Biochemist: The target is an RND transporter from unclassified Betaproteobacteria, possibly just one domain of it, and the binder is a nanobody.

Target sequence: MTATIAAFAFLVLASGSIHGAEGEAHKGQGTVNRVDANAGKVNLTHGPISSLKWPGMTMDFAVKDKQGLAKLKAGQKVEFKVAEQGKGQYVITEIAPVK

Starting nanobody: QVQLVESGGGPVEAGGSLRLSCAASGRTLKDYVMAWFRQAPGKEREFLSVLHWEYGIRSIADSVKGRFTMSRDPAKITVYLQMNGLKPEDTAVYYCAANNGDRRTVNSYTEDFSDWGQGTQVTVSS

Predicted starting complex, target first:
Amino acid sequence: MTATIAAFAFLVLASGSIHGAEGEAHKGQGTVNRVDANAGKVNLTHGPISSLKWPGMTMDFAVKDKQGLAKLKAGQKVEFKVAEQGKGQYVITEIAPVK
Amino acid sequence: QVQLVESGGGPVEAGGSLRLSCAASGRTLKDYVMAWFRQAPGKEREFLSVLHWEYGIRSIADSVKGRFTMSRDPAKITVYLQMNGLKPEDTAVYYCAANNGDRRTVNSYTEDFSDWGQGTQVTVSS
């Protein structure tokens, strides 16, 4: 039994953070209320995010990749990943429509 | 539903620092969102910073990022605005605001805040 353990180990290392010590990605879902593409921001009403122990909330998020906002509009259901970049400051690292 | 009292305003020279305080009373702040706004003469009220009391989620307006920092002290039921590198353009009445816990909204819109303090004047001399 020659398992490809090395590939699994690399996958585990890549799943935690994009940048920084506190940058673990947390999955969420919600509905877009407003997009400010120039500011790189989106307002979401999202469901609970259990990995952060957050309840459902409506809040503004900065988005790391502003190009991901181009396909979004008010009312759009989305899935996203959020990471803490500064103490208490959360940024969306991935966001996409849900069909 | 909460009473908010700002303090710590006053005259300050350009380049100086001030720390504003907002003491809250009346109800527990669990799920409350606290914010700082300011209003210069003849201008609309400007969002500065927001903090979710329980989860420590915070944001700050780009116009003051790097100079202003919002924080809280749970033991004193107080939020703070640390203001560094003050400029004459920072002259304004500074307001503390809160929305109640039932709304769970962490936004920058004045319409989302139901409780407001009376304000504290900050005057930055050139």

Where is the site?

Structural biologist: It spans the target's strand residues Arg34, Asn43, Met57 to Asp60, Gln89 and Tyr90, and its loop residues Lys53 to Gly56, Lys87 and Gly88. Numbering runs sequentially along each chain, not by an antibody scheme. Every structure and outcome here is a computed view of the interface rather than a laboratory measurement.

Biochemist: The starting nanobody is the current lead, and every swap is in the binder. Its Arg58, in CDR2, lies against the target's Gly88 and hydrogen-bonds to it, backbone to backbone. Arg104, in CDR3, bonds likewise to the target's Thr58 and rests on target Pro55 and Met57. Does R58T+R104Q improve or worsen predicted binding?

Structural biologist: It worsens it greatly, leaving no reliable pose. Two long, positive side chains go together, so neither can be singled out.

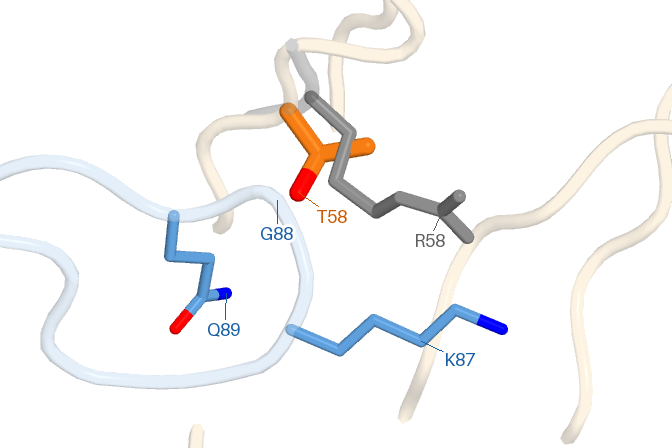
R58T beside target Lys87, Gly88 and Gln89, with the old side chain gray, the new one orange and target residues blue. Dashes in these pictures mark polar contacts in a single prediction; the description keeps to bonds found in a majority of the models.

Biochemist: I57P+R104Q pairs that glutamine with a swap at CDR2's Ile57, which nestles among the target's Trp54, Met57, Met59 and Tyr90. Is predicted binding diminished?

Structural biologist: Yes, severely, and the binder cannot be placed with confidence. Proline may bend the backbone and fill that hydrophobic patch poorly, though its effect isn't isolated.

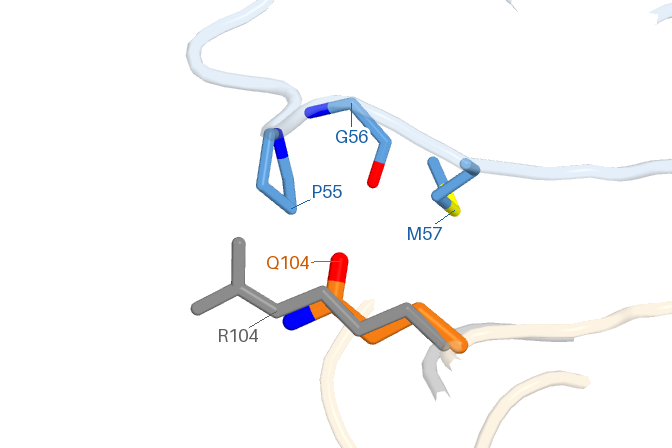
R104Q near target Pro55, Gly56 and Met57.

Biochemist: CDR2's Tyr55 leans on the target's Trp54 and Pro55, while CDR3's Tyr109 touches and hydrogen-bonds to target Arg34. Is Y55R+Y109L a weaker or stronger partner in the prediction?

Structural biologist: Much weaker, with no trustworthy pose. Both aromatic rings disappear, which plausibly removes support at both contacts.

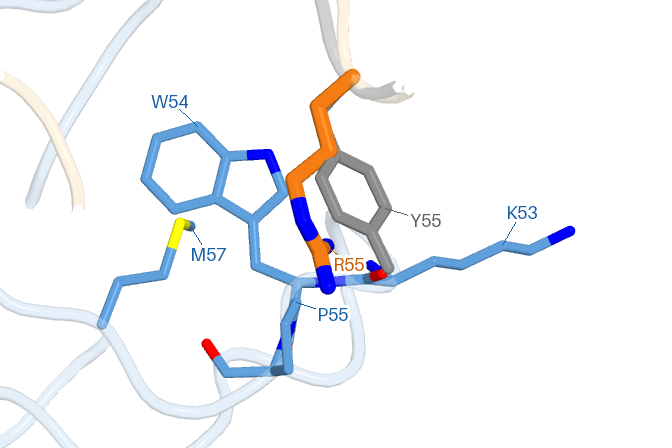
Y55R overlaid on the lead's pose, with target Lys53, Trp54, Pro55 and Met57.

Biochemist: Y55K+T105E replaces Tyr55 along with CDR3's Thr105, which sits against the target's Thr58. True or false: it is predicted to bind less well than the current lead.

Structural biologist: True, far less well, and no convincing complex forms. Both swaps put charges where neutral side chains were packing, which may be costly.

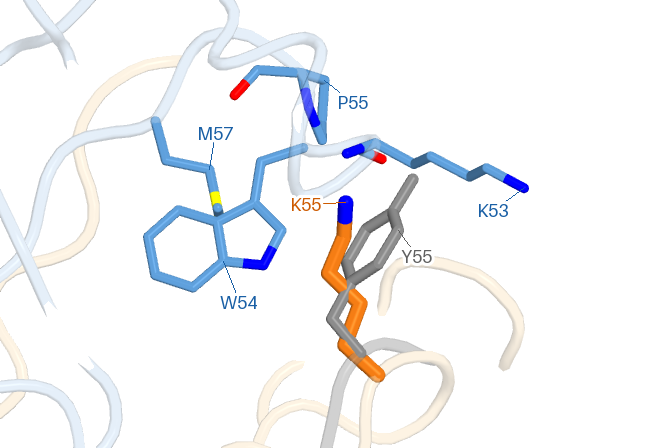
Y55K overlaid on the lead's pose, with target Lys53, Trp54, Pro55 and Met57.

Biochemist: T105M+S108Y changes that threonine and CDR3's Ser108, which only grazes the target's Asp60. Does predicted binding improve or worsen?

Structural biologist: It worsens. Tyr108 settles against target Asp60, but Met105 hardly reaches target Thr58, and the pose shifts. The larger side chains may not fit the original arrangement.

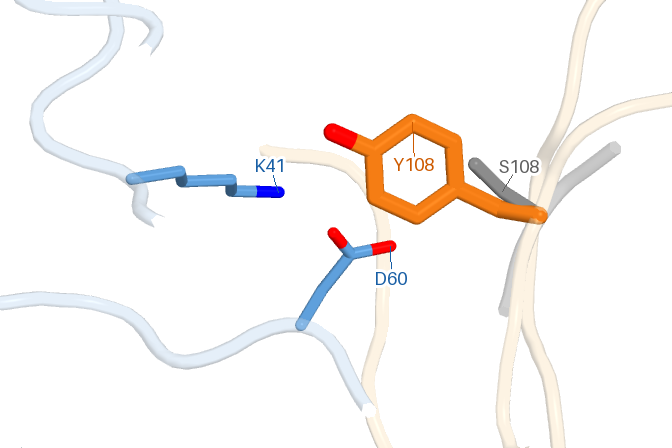
S108Y near target Lys41 and Asp60.

Biochemist: R58T+S108Y alters the binder's contacts with the target's Gly88 and Asp60. Is modelled binding diminished?

Structural biologist: Yes, sharply, with no dependable pose to inspect. Each swap has appeared in another unsuccessful pair, but neither alone, so the cause stays open.

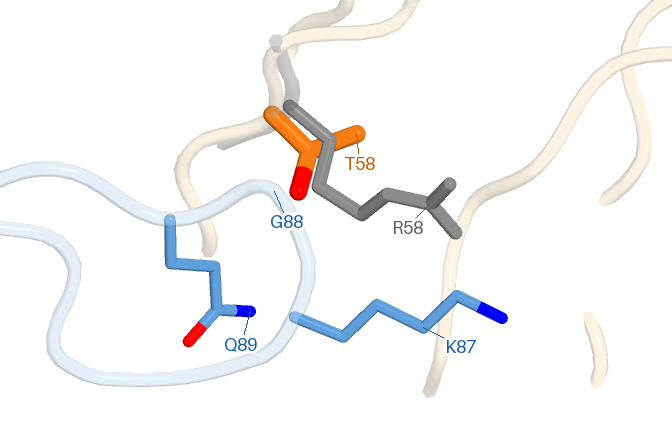
R58T near target Lys87, Gly88 and Gln89.

Biochemist: The binder's Trp53 in CDR2 and Gly101 in CDR3 make no lasting contact with the target. Is W53L+G101P predicted to be a weaker or stronger partner?

Structural biologist: Stronger, and it becomes the current lead. Neither new residue holds on to the target, and Arg104 even loses its contact with target Pro55, so contacts don't explain the gain. Proline might stiffen CDR3, but that is conjecture.

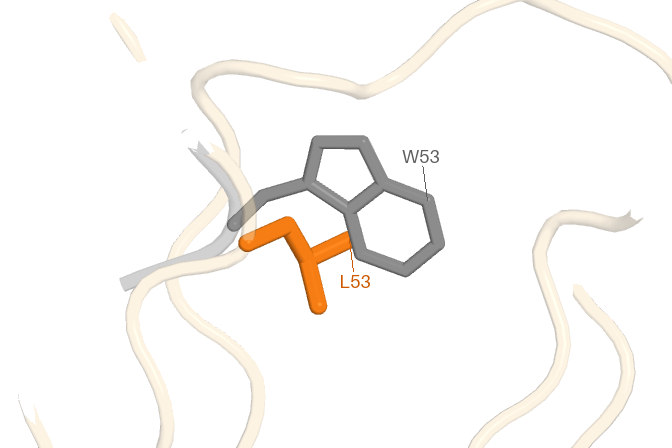
W53L, with no target residue close enough to draw.

Biochemist: CDR1's Leu29 has no stable target contact, and CDR3's Asn107 hydrogen-bonds to the target's Asn43. True or false: L29F+N107D is expected to bind less well than the current lead.

Structural biologist: False; about as well, so the lead stays. Phe29 makes no steady contact either. Asp107 trades the hydrogen bond for packing against target Asp60, and Arg104 regains target Pro55. These changes may roughly cancel.

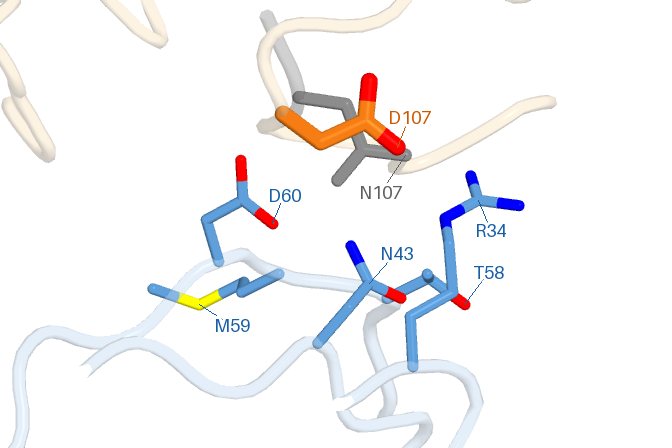
N107D among target Arg34, Asn43, Thr58, Met59 and Asp60.

Biochemist: CDR3's Val106 forms backbone hydrogen bonds with the target's Thr58 and Asp60, and Ser108 now hydrogen-bonds to that aspartate too. Does V106Y+S108T improve or worsen predicted binding?

Structural biologist: It worsens it greatly. Yet Tyr106 keeps the backbone bonds and packs against target Met57 and Met59, while Thr108 bonds to target Lys41 and Asp60. Tyr109 touches target Asp60 but loses its bond to target Arg34, which forms a salt bridge with the binder's Asp112. The added contacts don't account for the decline; extra bulk may strain the loop.

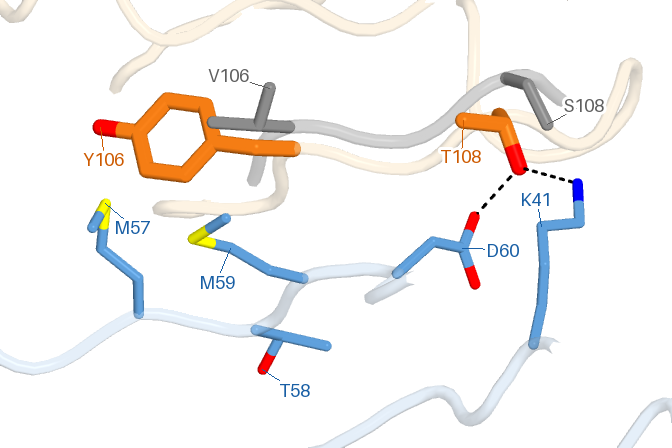
V106Y+S108T beside target Lys41 and Met57 to Asp60.

Biochemist: Y55V+R58T replaces the binder's ring on target Trp54 and Pro55, and its arginine on target Gly88. Is predicted binding diminished?

Structural biologist: Yes. The binder's Thr58 preserves the contacts with target Gly88, and Asn107 gains a bond to the backbone of target Asp60. Val55, though, reaches target Trp54 without Pro55, so its smaller surface is a plausible cause.

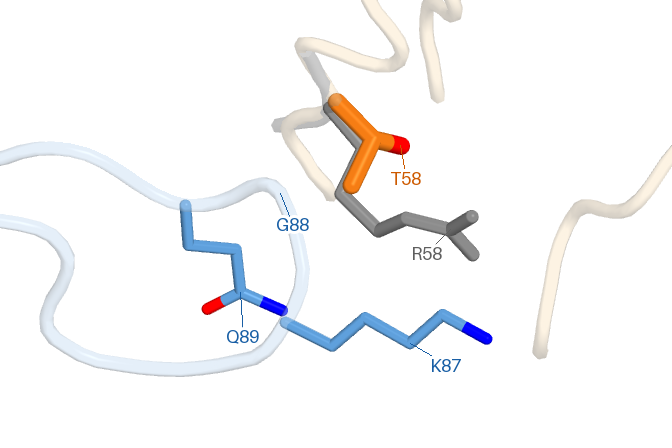
R58T alongside target Lys87, Gly88 and Gln89.

Biochemist: Consider R58K+R104K+T105S+Y109K. Arg58 holds the target's Gly88, Arg104 bonds to the backbone of target Thr58, Thr105 brushes that same threonine, and Tyr109 engages target Arg34. Is the predicted partner weaker or stronger?

Structural biologist: Weaker. The first three positions keep their contacts, and Lys58 adds target Gln89. Lys109, however, puts a positive charge next to target Arg34, making repulsion the likeliest explanation.

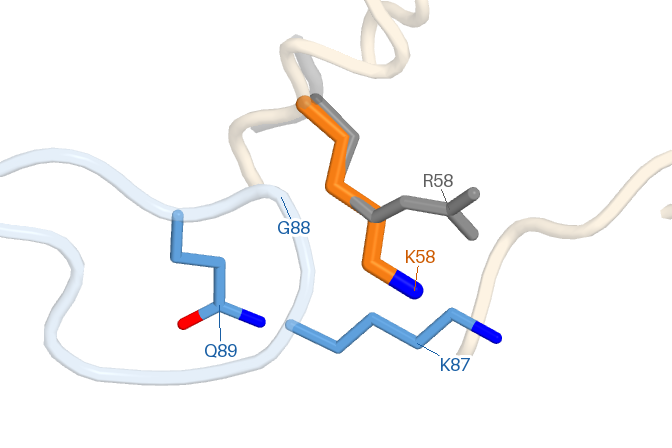
R58K near target Lys87, Gly88 and Gln89.

Biochemist: K30G+R104Q changes a CDR1 lysine with no steady target contact, plus the arginine bonded to the target's Thr58. True or false: predicted binding falls below the current lead's.

Structural biologist: False; it is about level, and the lead stays. Gly30 remains uninvolved. Gln104 keeps the backbone bond and lies against target Pro55 and Met57. Position 104 apparently needs no positive charge, which casts suspicion on the swaps that accompanied R104Q earlier.

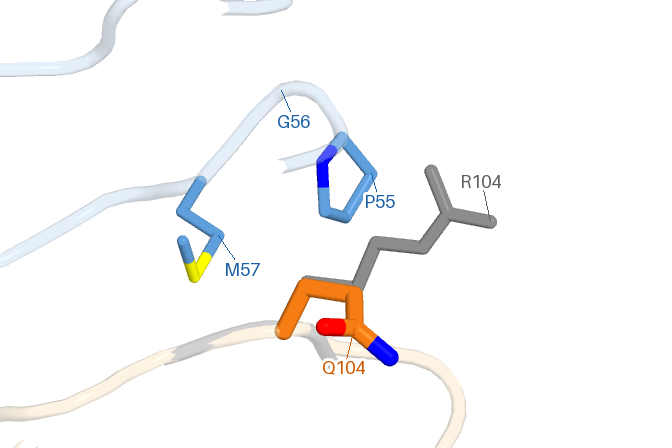
R104Q beside target Pro55, Gly56 and Met57.

Biochemist: In Y32H+T105I+N107D+T110P, CDR1's Tyr32 and CDR3's Thr110 start without steady contacts. Thr105 skims the target's Thr58, and Asn107 bonds to target Asn43. Does modelled binding improve or worsen?

Structural biologist: It improves, and all four swaps enter the current lead. Ile105 packs against target Thr58, Asp107 moves from target Asn43 to Asp60, and Arg104 recovers target Pro55. His32 and Pro110 make no stable contact. Isoleucine may cover the threonine's methyl group better, but no single swap can take the credit.

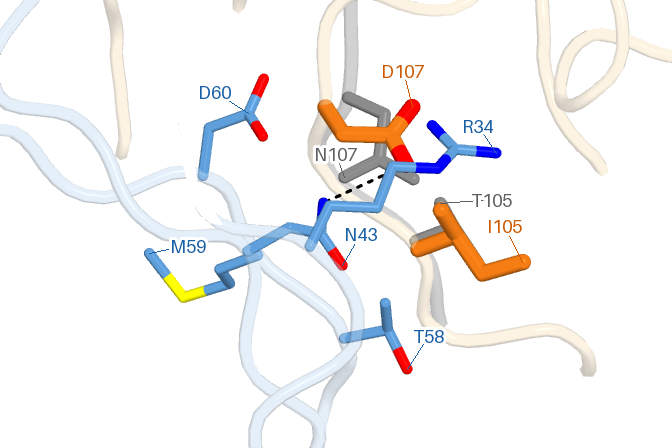
N107D and T105I with target Arg34, Asn43, Thr58, Met59 and Asp60.

Biochemist: Ile57 fills the target's hydrophobic patch, and Arg104 lies over target Pro55 and Met57 while bonding to target Thr58. Is predicted binding diminished with I57L+R104Y?

Structural biologist: Yes, greatly. Both replacements keep the same partners, although the binder's Tyr55 loses target Trp54. Leucine's different branching or tyrosine's bulk may disturb the neighboring packing.

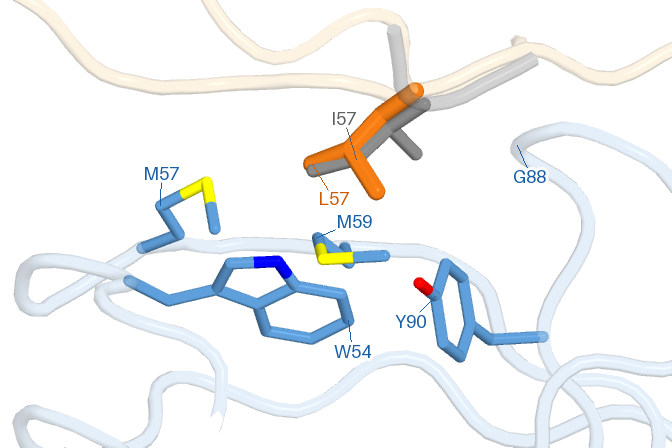
I57L among target Trp54, Met57, Met59, Gly88 and Tyr90.

Biochemist: CDR2's Gly56 just grazes the target's Gly88, and Asp107 rests against target Asp60. Is G56M+D107E expected to be a weaker or stronger partner?

Structural biologist: Much weaker. The new residues keep those contacts, but Ile105 comes away from target Thr58. The longer acid might displace CDR3, or CDR2 might need glycine's flexibility.

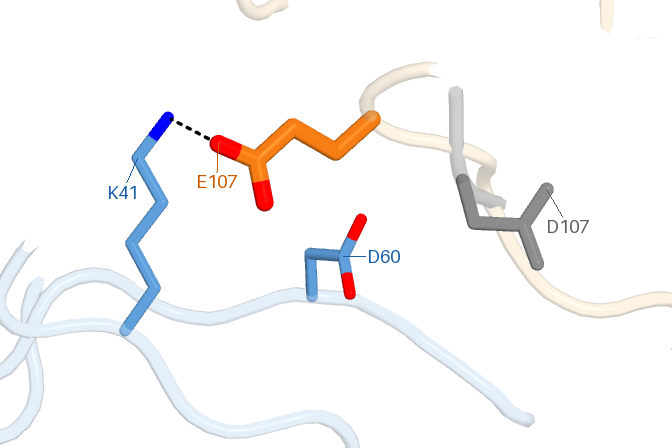
D107E near target Lys41 and Asp60, with the old binder overlaid on the new pose.

Biochemist: Y55P+G56S+I57D+D107N changes those two positions, along with the binder's Tyr55 and Ile57, which both pack against the target's Trp54. True or false: predicted binding falls below the current lead's.

Structural biologist: True, far below, and no credible pose emerges. Asparagine at 107 served in earlier leads, so CDR2 is the likelier cause: it loses a ring and presents an acid to a hydrophobic patch.

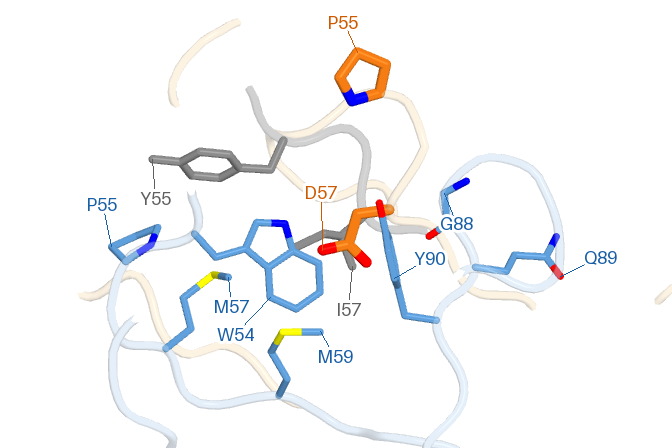
I57D and Y55P overlaid on the lead's pose, with target Trp54, Pro55, Met57, Met59 and Gly88 to Tyr90.

Biochemist: G56K+I105V replaces the glycine skimming target Gly88 and the isoleucine packed against target Thr58. Does predicted binding improve or worsen?

Structural biologist: It worsens. Lys56 still only brushes target Gly88 and Val105 still meets target Thr58, so the contacts reveal little. Losing glycine's backbone freedom or some hydrophobic surface could each matter.

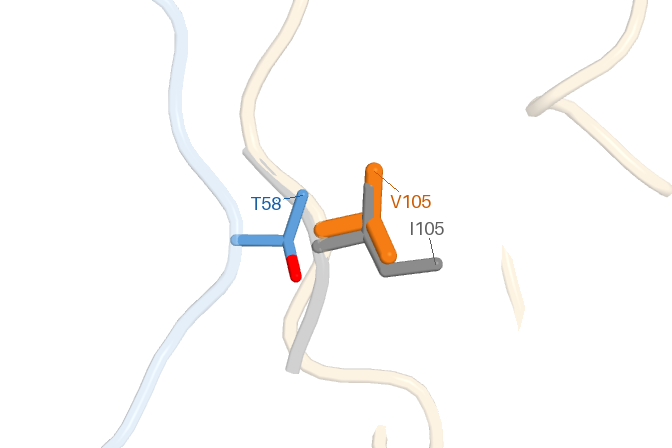
I105V beside target Thr58.

Biochemist: R104Q+F113Y changes the arginine contacting the target's Pro55, Met57 and Thr58, plus a CDR3 phenylalanine with no steady target contact. Is predicted binding diminished?

Structural biologist: No, it is enhanced, and this candidate becomes the current lead. Gln104 keeps the arginine's contacts, Tyr113 makes no lasting ones, and Tyr55 gains target Met57. That extra packing may help, but R104Q was neutral in an earlier pair, so it cannot simply be credited.

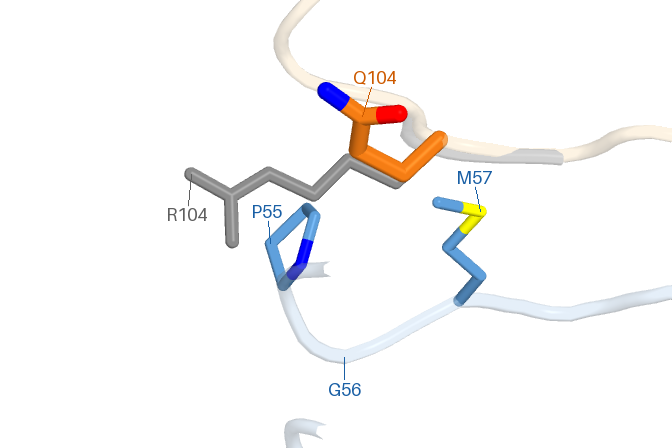
R104Q with target Pro55, Gly56 and Met57.

Biochemist: In K30G+I105T+S108G+D112T, Lys30 starts without steady contact, Ile105 packs against target Thr58, Ser108 hydrogen-bonds to target Asp60, and CDR3's Asp112 grazes target Arg34. Is the predicted partner weaker or stronger?

Structural biologist: Weaker. Thr105 still meets target Thr58, but Gly108 loses the bonds to target Asp60, and neither Gly30 nor Thr112 holds the target. Tyr109 gains a bond to target Arg34, while three contacts in the lead vanish: Tyr55 with target Met57, Asp107 with target Asn43, and Glu111's salt bridge with target Arg34. The thinner polar network probably contributes.

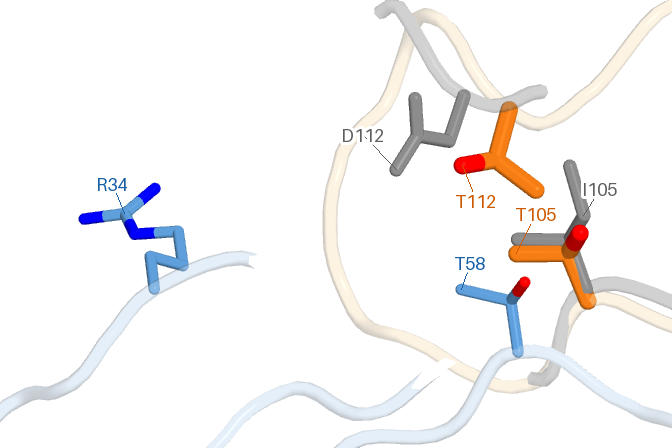
I105T and D112T with target Arg34 and Thr58.

Biochemist: Which candidate is best overall?

Structural biologist: The one carrying Y32H+W53L+G101P+R104Q+T105I+N107D+T110P+F113Y. It is predicted to bind far better than the start, with a confidently modelled interface.

Its sequence: QVQLVESGGGPVEAGGSLRLSCAASGRTLKDHVMAWFRQAPGKEREFLSVLHLEYGIRSIADSVKGRFTMSRDPAKITVYLQMNGLKPEDTAVYYCAANNPDRQIVDSYPEDYSDWGQGTQVTVSS

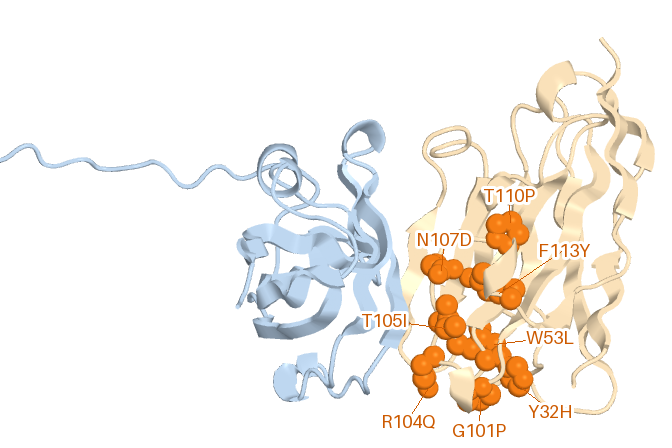
The whole final complex, with the target pale blue, the binder pale orange and side chains that differ from the start as orange spheres.

Biochemist: What does this target want from a binder?

Structural biologist: In CDR2, the predictions favor an aromatic Tyr55 over the target's Trp54, Pro55 and Met57, a flexible Gly56, and a branched, hydrophobic Ile57 among target Trp54, Met57, Met59 and Tyr90. Arg58 bonds to target Gly88 through its backbone, yet every candidate replacing it fares worse.

In CDR3, they favor backbone pairing of positions 104 and 106 with the target's Thr58 and Asp60. Glutamine or arginine suits 104, isoleucine at 105 covers target Thr58, and a compact Val106 rests on target Met59. Short polar residues, Asp107 and Ser108, meet target Asn43 and Asp60, while Tyr109 and the acidic Glu111 engage target Arg34.

They disfavor charge or proline at binder positions 55 and 57, bulkier residues at 106 to 108, and a positive charge facing target Arg34. Since the swaps come in groups, these preferences are inferences, and more contacts alone do not ensure better predicted binding.